Engineer: The target is a WGR domain-containing protein: MEMTITQYFLVERDETGKETCLVKNYGSGFNRGATPQSAHKFKSEEDAKTACKAQNMLAELFGTNFKTYYVAEQIERSKHNPDGTDYVEPSTSTEEDIQESNSELSAQNQGID

The starting minibinder is: QSPFERTFRRADALLPLSQRKRFRRAVARLAREGGRDGNEEMALRALEELHARILDIFGPLNQ

The predicted pose of the binder on its target:
């Protein structure tokens, strides 16, 4: 499974300030009523920007005072042994997750993979 | 001519008159922003997505 995921989803804010996330409908558009968890996810920020811009142009076309924006979401996963220690990958050359490191060492350079 | 102009004309032809002014204003703004920001490709993609949504709403049974 991927250990770090960057993805994007759309949120629509209505005239009253109420927000809802968007899912794809059958056609080329989106339906309201999603949660951040169930929202349609874009892997490309450019795709999210494009969909967001088109959604706002559609709202302008109908004269509705809704605004759509996108949210960048980063998911970070870590593997742990039952005792809470970091799980050591069996591969031979990747040392970014080595057991000798602790959480304080992760604060230095984040130029990891 | 250009893919942007073709897409605009296709979408514009699908719209009722009452919505064409808003559509044309939004597209003009999209074109200006795309040119100024060097994002002409994104502007085209946004217009293509808008055209597809207009087609879902007003085509094939509408004009």
């Amino acid at each position: 499974m991927e250990m770090t995921i960057t993805q994007y989803f759309l949120v629509e804010r209505d005239e009253t300030g109420k927000e809802t996330c968007l899912v794809k409908n059958y056609g080329s558009g989106f339906n309201r009523g999603a949660t951040p968890q169930s929202a349609h996810k874009f892997k490309s920020e450019e795709d999210a920007k494009t969909a967001c811009k088109a959604q706002n142009m559609l709202a302008e076309l109908f004269g509705t005072n809704f605004k759509t924006y996108y949210v960048a979401e980063q998911i970070e996963r870590s593997k742990h042994n039952p005792d809470g220690t970091d799980y050591v990958e069996p591969s031979t050359s990747t040392e970014e997750d080595i057991q000798e490191s602790n959480s304080e060492l992760s604060a230095q350079n984040q130029g990891i993979d | 001519q250009s893919p942007f102009e073709r897409t605009f004309r296709r979408a514009d032809a699908l719209l009722p008159l009452s919505q064409r002014k808003r559509f044309r204003r939004a597209v003009a703004r999209l074109a200006r922003e795309g040119g100024r920001d060097g994002n002409e490709e994104m502007a085209l993609r946004a217009l293509e997505e808008l055209h597809a949504r207009i087609l879902d709403i007003f085509g094939p049974l509408n004009q």

Analyst: All structures and binding outcomes here are computed, not measured.

Engineer: Is this binder improved by L15->A with R29->N?

Analyst: It appears not; predicted binding worsens sharply. In the parent, loop residue L15 touches target L61, and R29 in helix 2 forms a salt bridge with target E60. The variant cannot be placed reliably. Both interactions may be lost, but their effects cannot be separated.

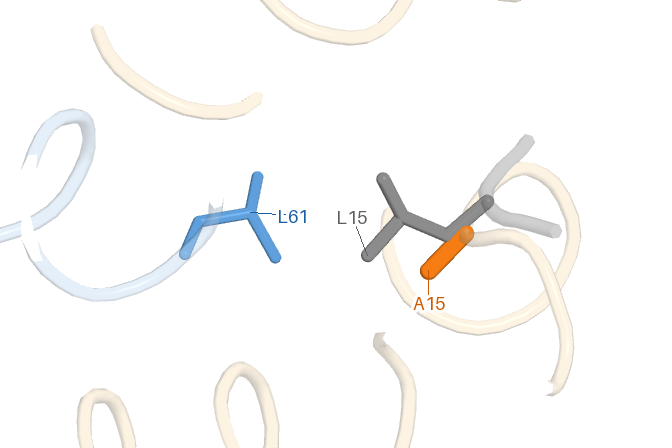
L15->A near target L61, with the old side chain gray, the new one orange and target residues blue. These views use one predicted model apiece and draw its polar contacts as dashes; the text counts only contacts that most of the models share.

Engineer: Does binding get worse or better with L30->I?

Analyst: Much worse, the prediction says. Binder L30 in helix 2 rests against target K53 and M57, and no dependable binding arrangement emerges with isoleucine. Branching closer to the backbone may spoil the fit.

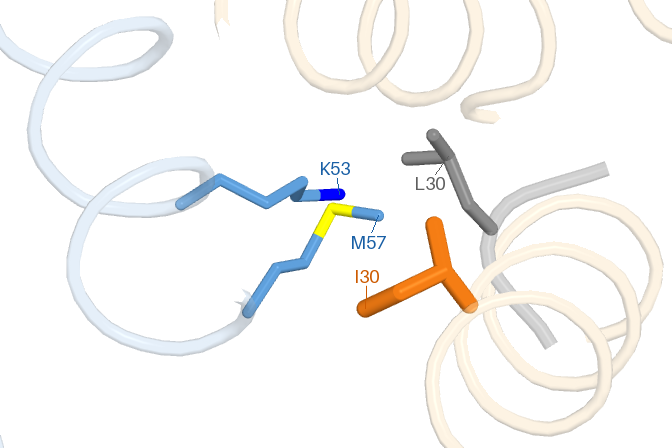
L30->I beside target K53 and M57.

Engineer: What would you expect from A46->M with L50->F?

Analyst: Expect far weaker binding. On the parent's helix 3, A46 meets target K53, while L50 meets target M57 and L58. The variant's placement is uncertain. Two larger side chains may crowd the target helix, though either could be responsible.

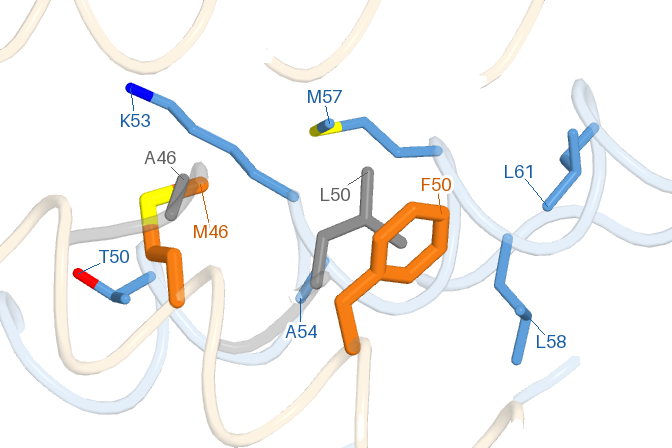
A46->M and L50->F with target T50, K53, A54, M57, L58 and L61.

Engineer: After A26->I, does the binder hold more or less tightly?

Analyst: More tightly, as modelled. A26 in helix 2 only grazes target M57 and E60, whereas isoleucine packs against both and L61, probably filling spare room with nonpolar surface. Binder E49 also gains contact with target A54, while binder L15 leaves target L61. This variant becomes the parent.

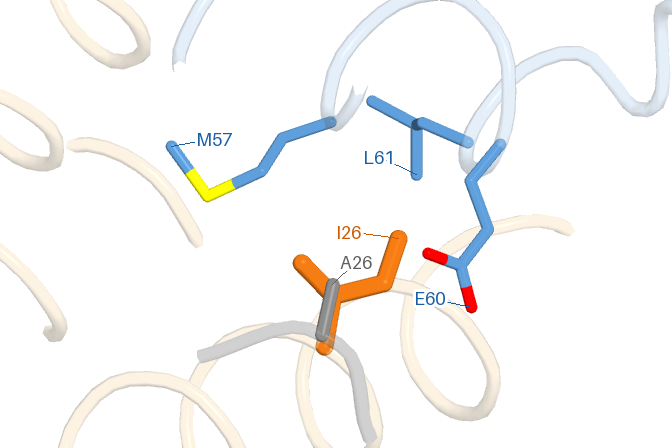
A26->I beside target M57, E60 and L61.

Engineer: Is the new parent improved by E49->F?

Analyst: It appears not; predicted binding worsens. Both side chains reach from helix 3 to target A51 and A54, so the contacts alone don't explain it. A rigid ring may fit poorly there.

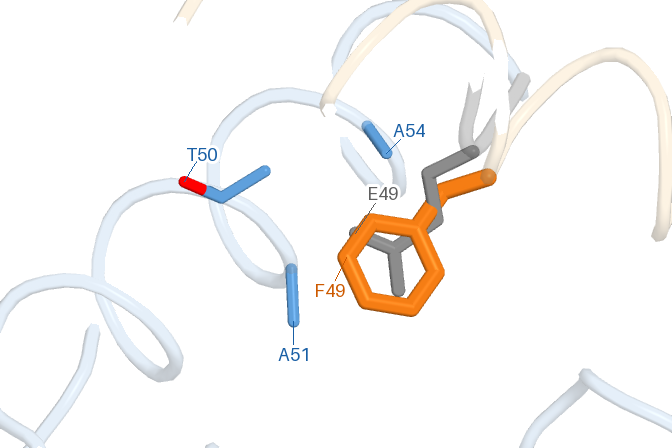
E49->F near target T50, A51 and A54.

Engineer: Does binding get worse or better with F23->Y and R53->H?

Analyst: Most likely neither, by prediction, so the parent stays. In helix 2, F23 lies against target L61, which tyrosine only brushes. In helix 3, histidine keeps arginine's hydrogen bond to target Q55 and contact with L58, but loses target G29.

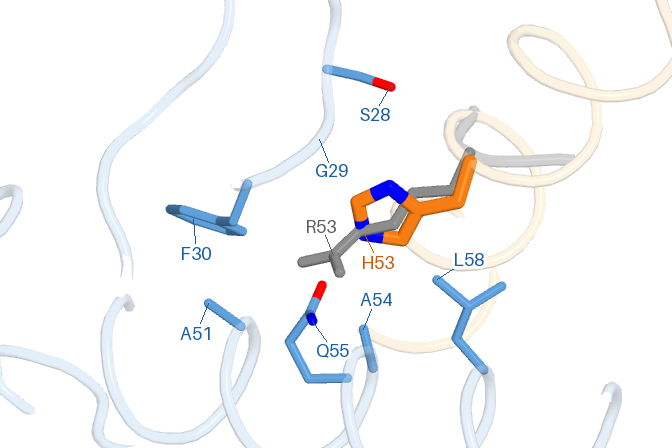
R53->H amid target residues including G29, Q55 and L58.

Engineer: What would you expect from F23->W?

Analyst: Expect weaker binding. Tryptophan loses most of phenylalanine's contact with target L61. Tyrosine does too, without an evident penalty in its paired variant, so the larger ring's shape may matter.

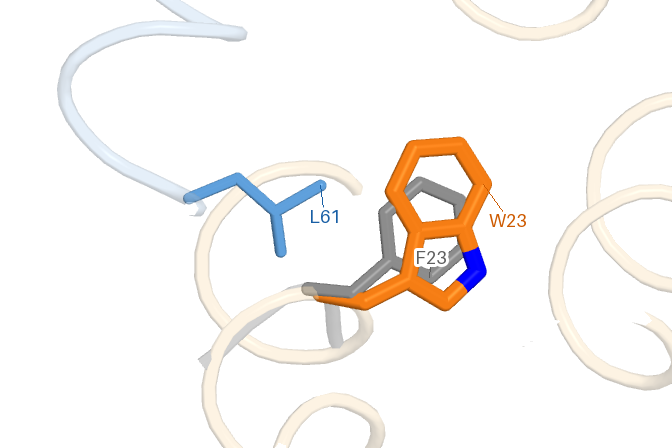
F23->W beside target L61.

Engineer: After F23->V, is binding more or less tight?

Analyst: Far less tight in the prediction, with no trustworthy placement. Valine may be too short to replace the ring against target L61, or to support the binder's own fold.

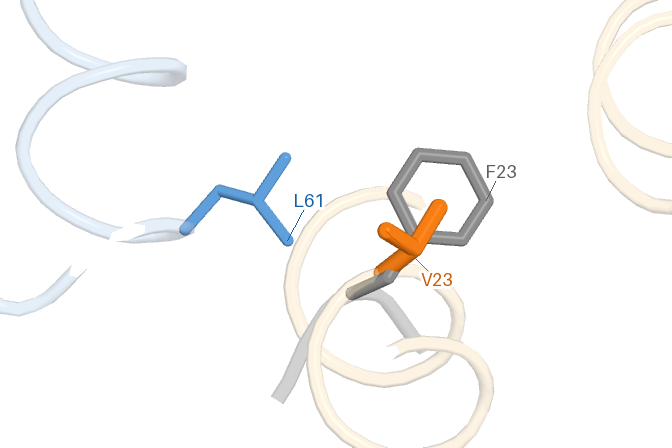
F23->V beside target L61.

Engineer: Is the binder improved by Q19->L with E49->M?

Analyst: It appears so; predicted binding strengthens, and both replacements enter the parent. Leucine in helix 2 keeps glutamine's contact with target F62 but is nonpolar. Methionine keeps target A51 and A54 and adds T50, while binder R53 loses its hydrogen bond to target Q55. Either replacement could be improving the hydrophobic match.

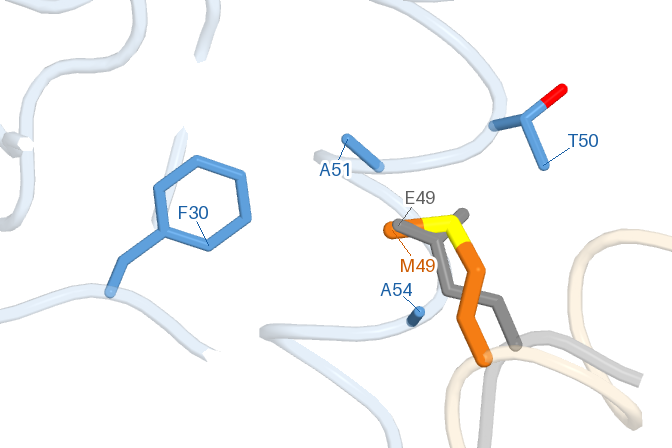
E49->M near target F30, T50, A51 and A54.

Engineer: Does binding get worse or better with I54->V?

Analyst: Most likely neither, as computed. Binder I54 in helix 3 presses on target L61, which the shorter valine scarcely reaches. That contact seems dispensable, but the parent keeps isoleucine.

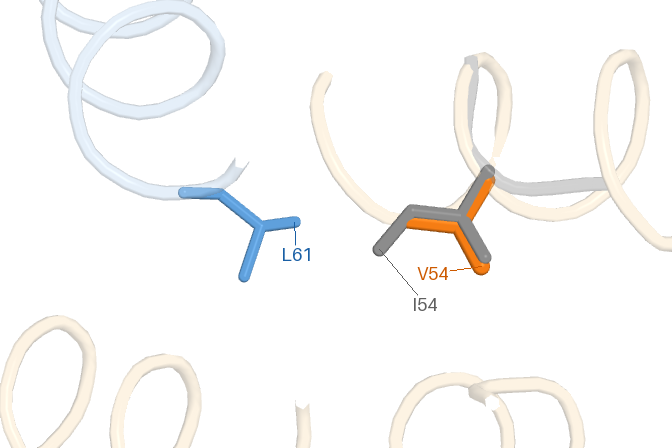
I54->V beside target L61.

Engineer: What would you expect from A46->H?

Analyst: Expect weaker binding. Alanine skims target T50, A54 and M57, while histidine packs against T50 and K53. Binder R53 gains contacts with target S28 and Q55, but binder L30, M42 and M49 lose target K53, K49 and A51, respectively. The added bulk may displace neighboring side chains.

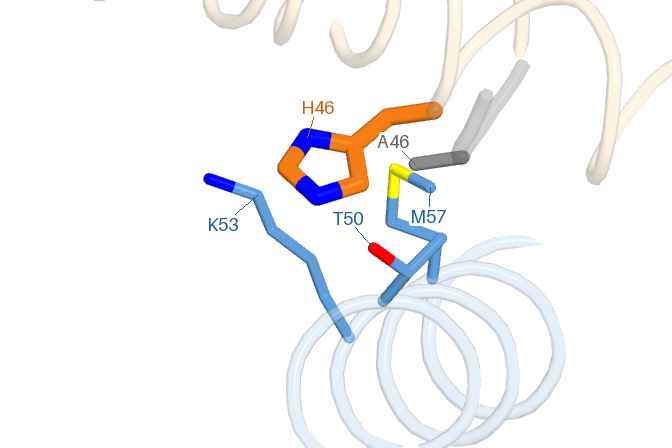
A46->H near target T50, K53 and M57.

Engineer: After L30->F with M49->L, does the binder hold more or less tightly?

Analyst: Less tightly, the prediction suggests. Both positions keep their target partners, but binder E33 loses its salt bridge with target K53. The new ring may disturb that lysine, although leucine could also contribute to the decline.

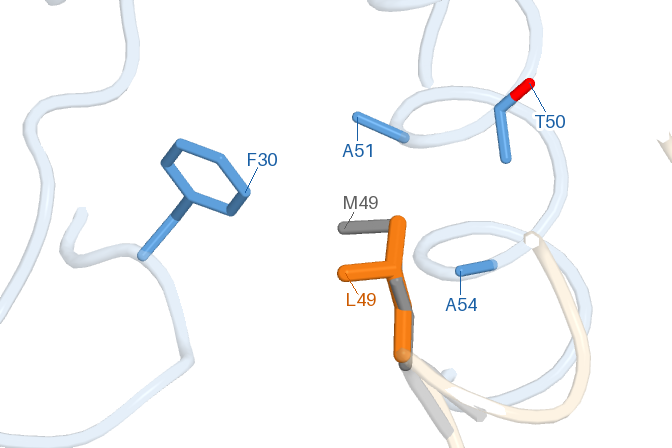
M49->L near target F30, T50, A51 and A54.

Engineer: Is the binder improved by I57->L?

Analyst: It appears not; predicted binding hardly changes. Either side chain on helix 3 meets target F62, which seems to accept both nonpolar shapes. The parent stays.

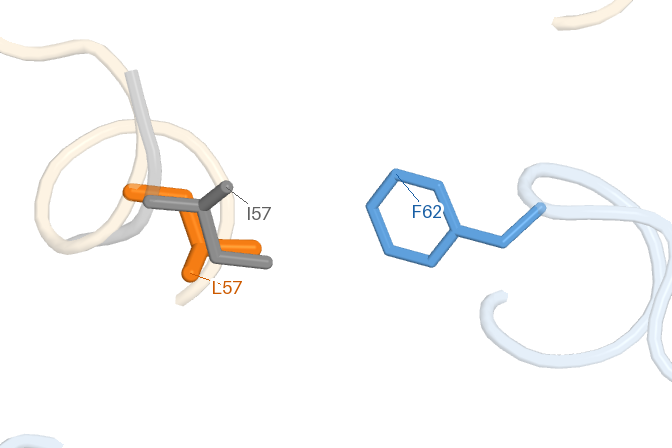
I57->L beside target F62.

Engineer: Does binding get worse or better with L17->F and D56->E?

Analyst: Neither, as modelled, so they aren't kept. Position 17 in helix 2 has no lasting target contact either way. In helix 3, glutamate preserves aspartate's hydrogen bonds to the backbone and side chain of target S28, and also touches G27.

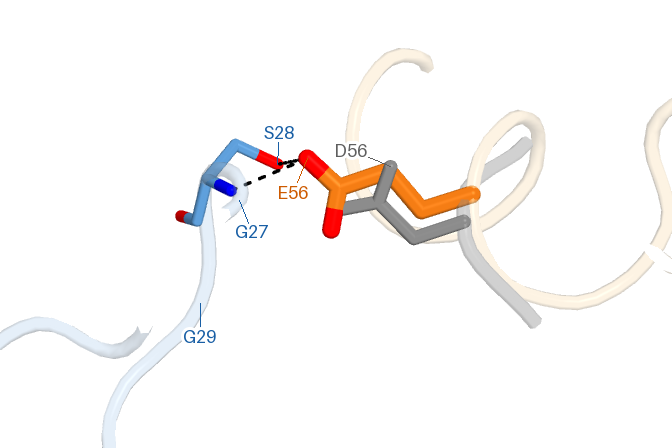
D56->E near target G27, S28 and G29.

Engineer: What would you expect from A13->P?

Analyst: Expect roughly unchanged binding. Neither residue at this helix 1 position engages the target consistently, though binder R45 gains contact with target T50. Proline often disrupts helices, yet seems tolerated here. The parent keeps alanine.

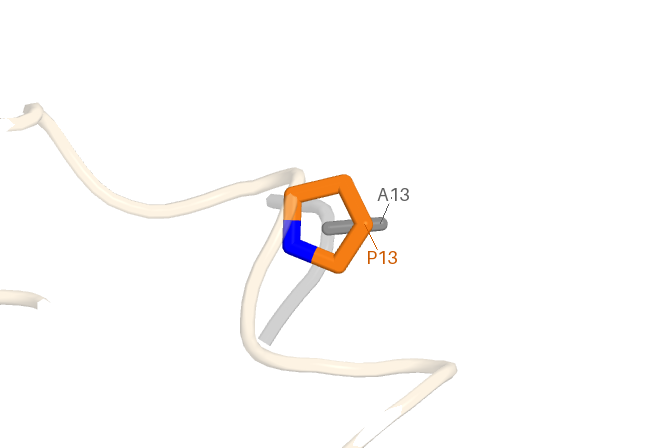
A13->P, with no target residue close enough to draw.

Engineer: After M49->W, is binding more or less tight?

Analyst: Less tight, by prediction. Tryptophan keeps target A54 but trades T50 and A51 for S28 and F30. Together with the phenylalanine result, this suggests that bulky aromatic rings suit this position poorly.

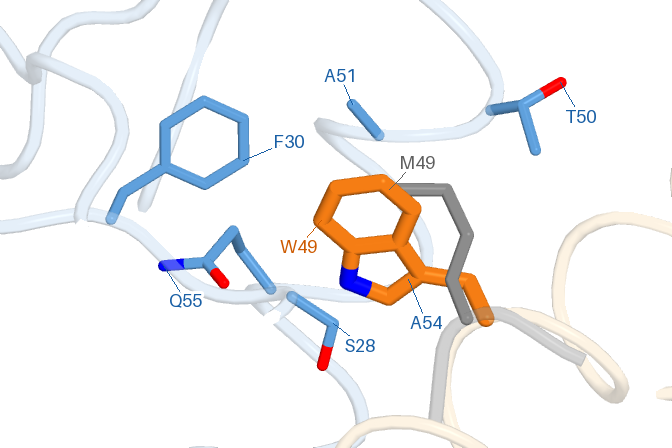
M49->W with target S28, F30, T50, A51, A54 and Q55.

Engineer: Is the binder improved by R22->W with R53->V?

Analyst: It appears not; predicted binding is similar, and the parent stands. Tryptophan in helix 2 still touches target L61 but loses arginine's hydrogen bond to its backbone. Valine keeps target L58 and packs against S28 instead of G29. Binder positions 52 and 53 lose their backbone hydrogen bonds to target S28, while binder L50 gains target A54. Gains and losses may offset each other.

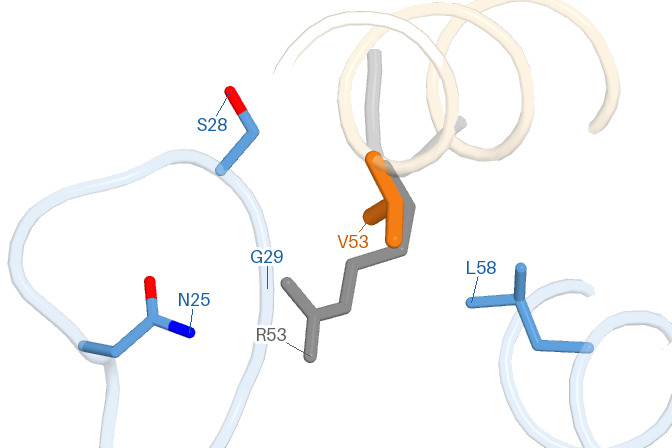
R53->V near target N25, S28, G29 and L58.

Engineer: Does binding get worse or better with D56->E alone?

Analyst: Most likely neither, as computed. The longer acid retains the hydrogen bonds to target S28 and adds packing against G27 and S28, with no clear benefit. Aspartate stays.

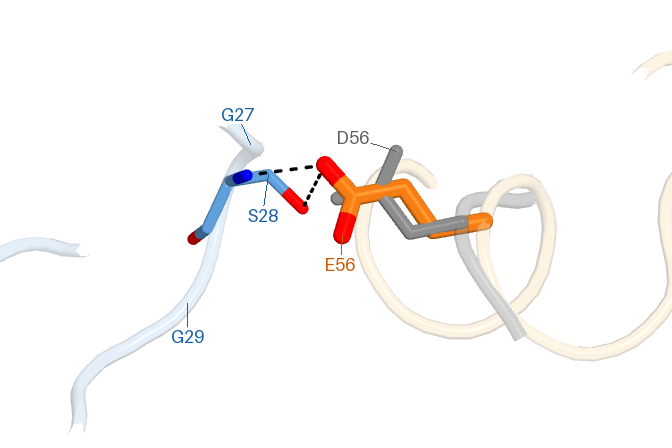
D56->E beside target G27, S28 and G29.

Engineer: What would you expect from L50->V?

Analyst: Expect stronger binding, probably. Valine keeps leucine's contacts with target M57 and L58 and adds A54. A smaller side chain may let the helices sit closer, consistent with the poor result for the pair containing L50->F. This replacement is kept.

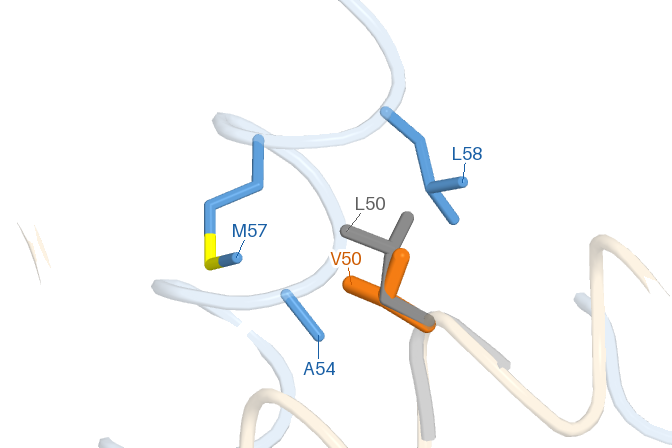
L50->V beside target A54, M57 and L58.

Engineer: Which variant ranks best overall?

Analyst: The one carrying Q19->L, A26->I, E49->M and L50->V, predicted to bind far better than the start: QSPFERTFRRADALLPLSLRKRFRRIVARLAREGGRDGNEEMALRALEMVHARILDIFGPLNQ

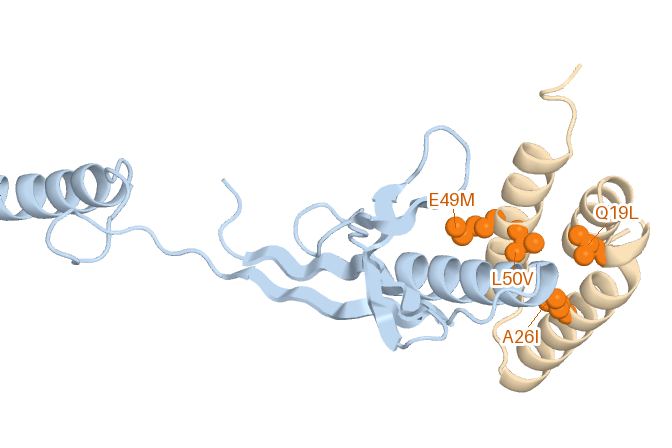
The final complex, with the target pale blue, the binder pale orange and side chains that differ from the start as orange spheres.

Engineer: What does this target want from a binder?

Analyst: The predictions favor closely fitted nonpolar side chains over target A54, M57, L58, L61 and F62. On the binder, that means isoleucine at 26, valine at 50, and leucine at 19 with methionine at 49, those two supported as a pair. They also favor keeping F23, L30 and a small residue at 46, while binder I57 and F58 cover target F62.

Around that patch, binder R29, E33 and R45 form modelled salt bridges with target E60, K53 and D47, respectively, and either acid at binder 56 hydrogen-bonds to target S28. Binder positions 22, 53, 54 and 57 seem to tolerate some change. The predictions argue against aromatic rings at 49, valine or tryptophan at 23, isoleucine at 30, and added bulk at 46 and possibly 50.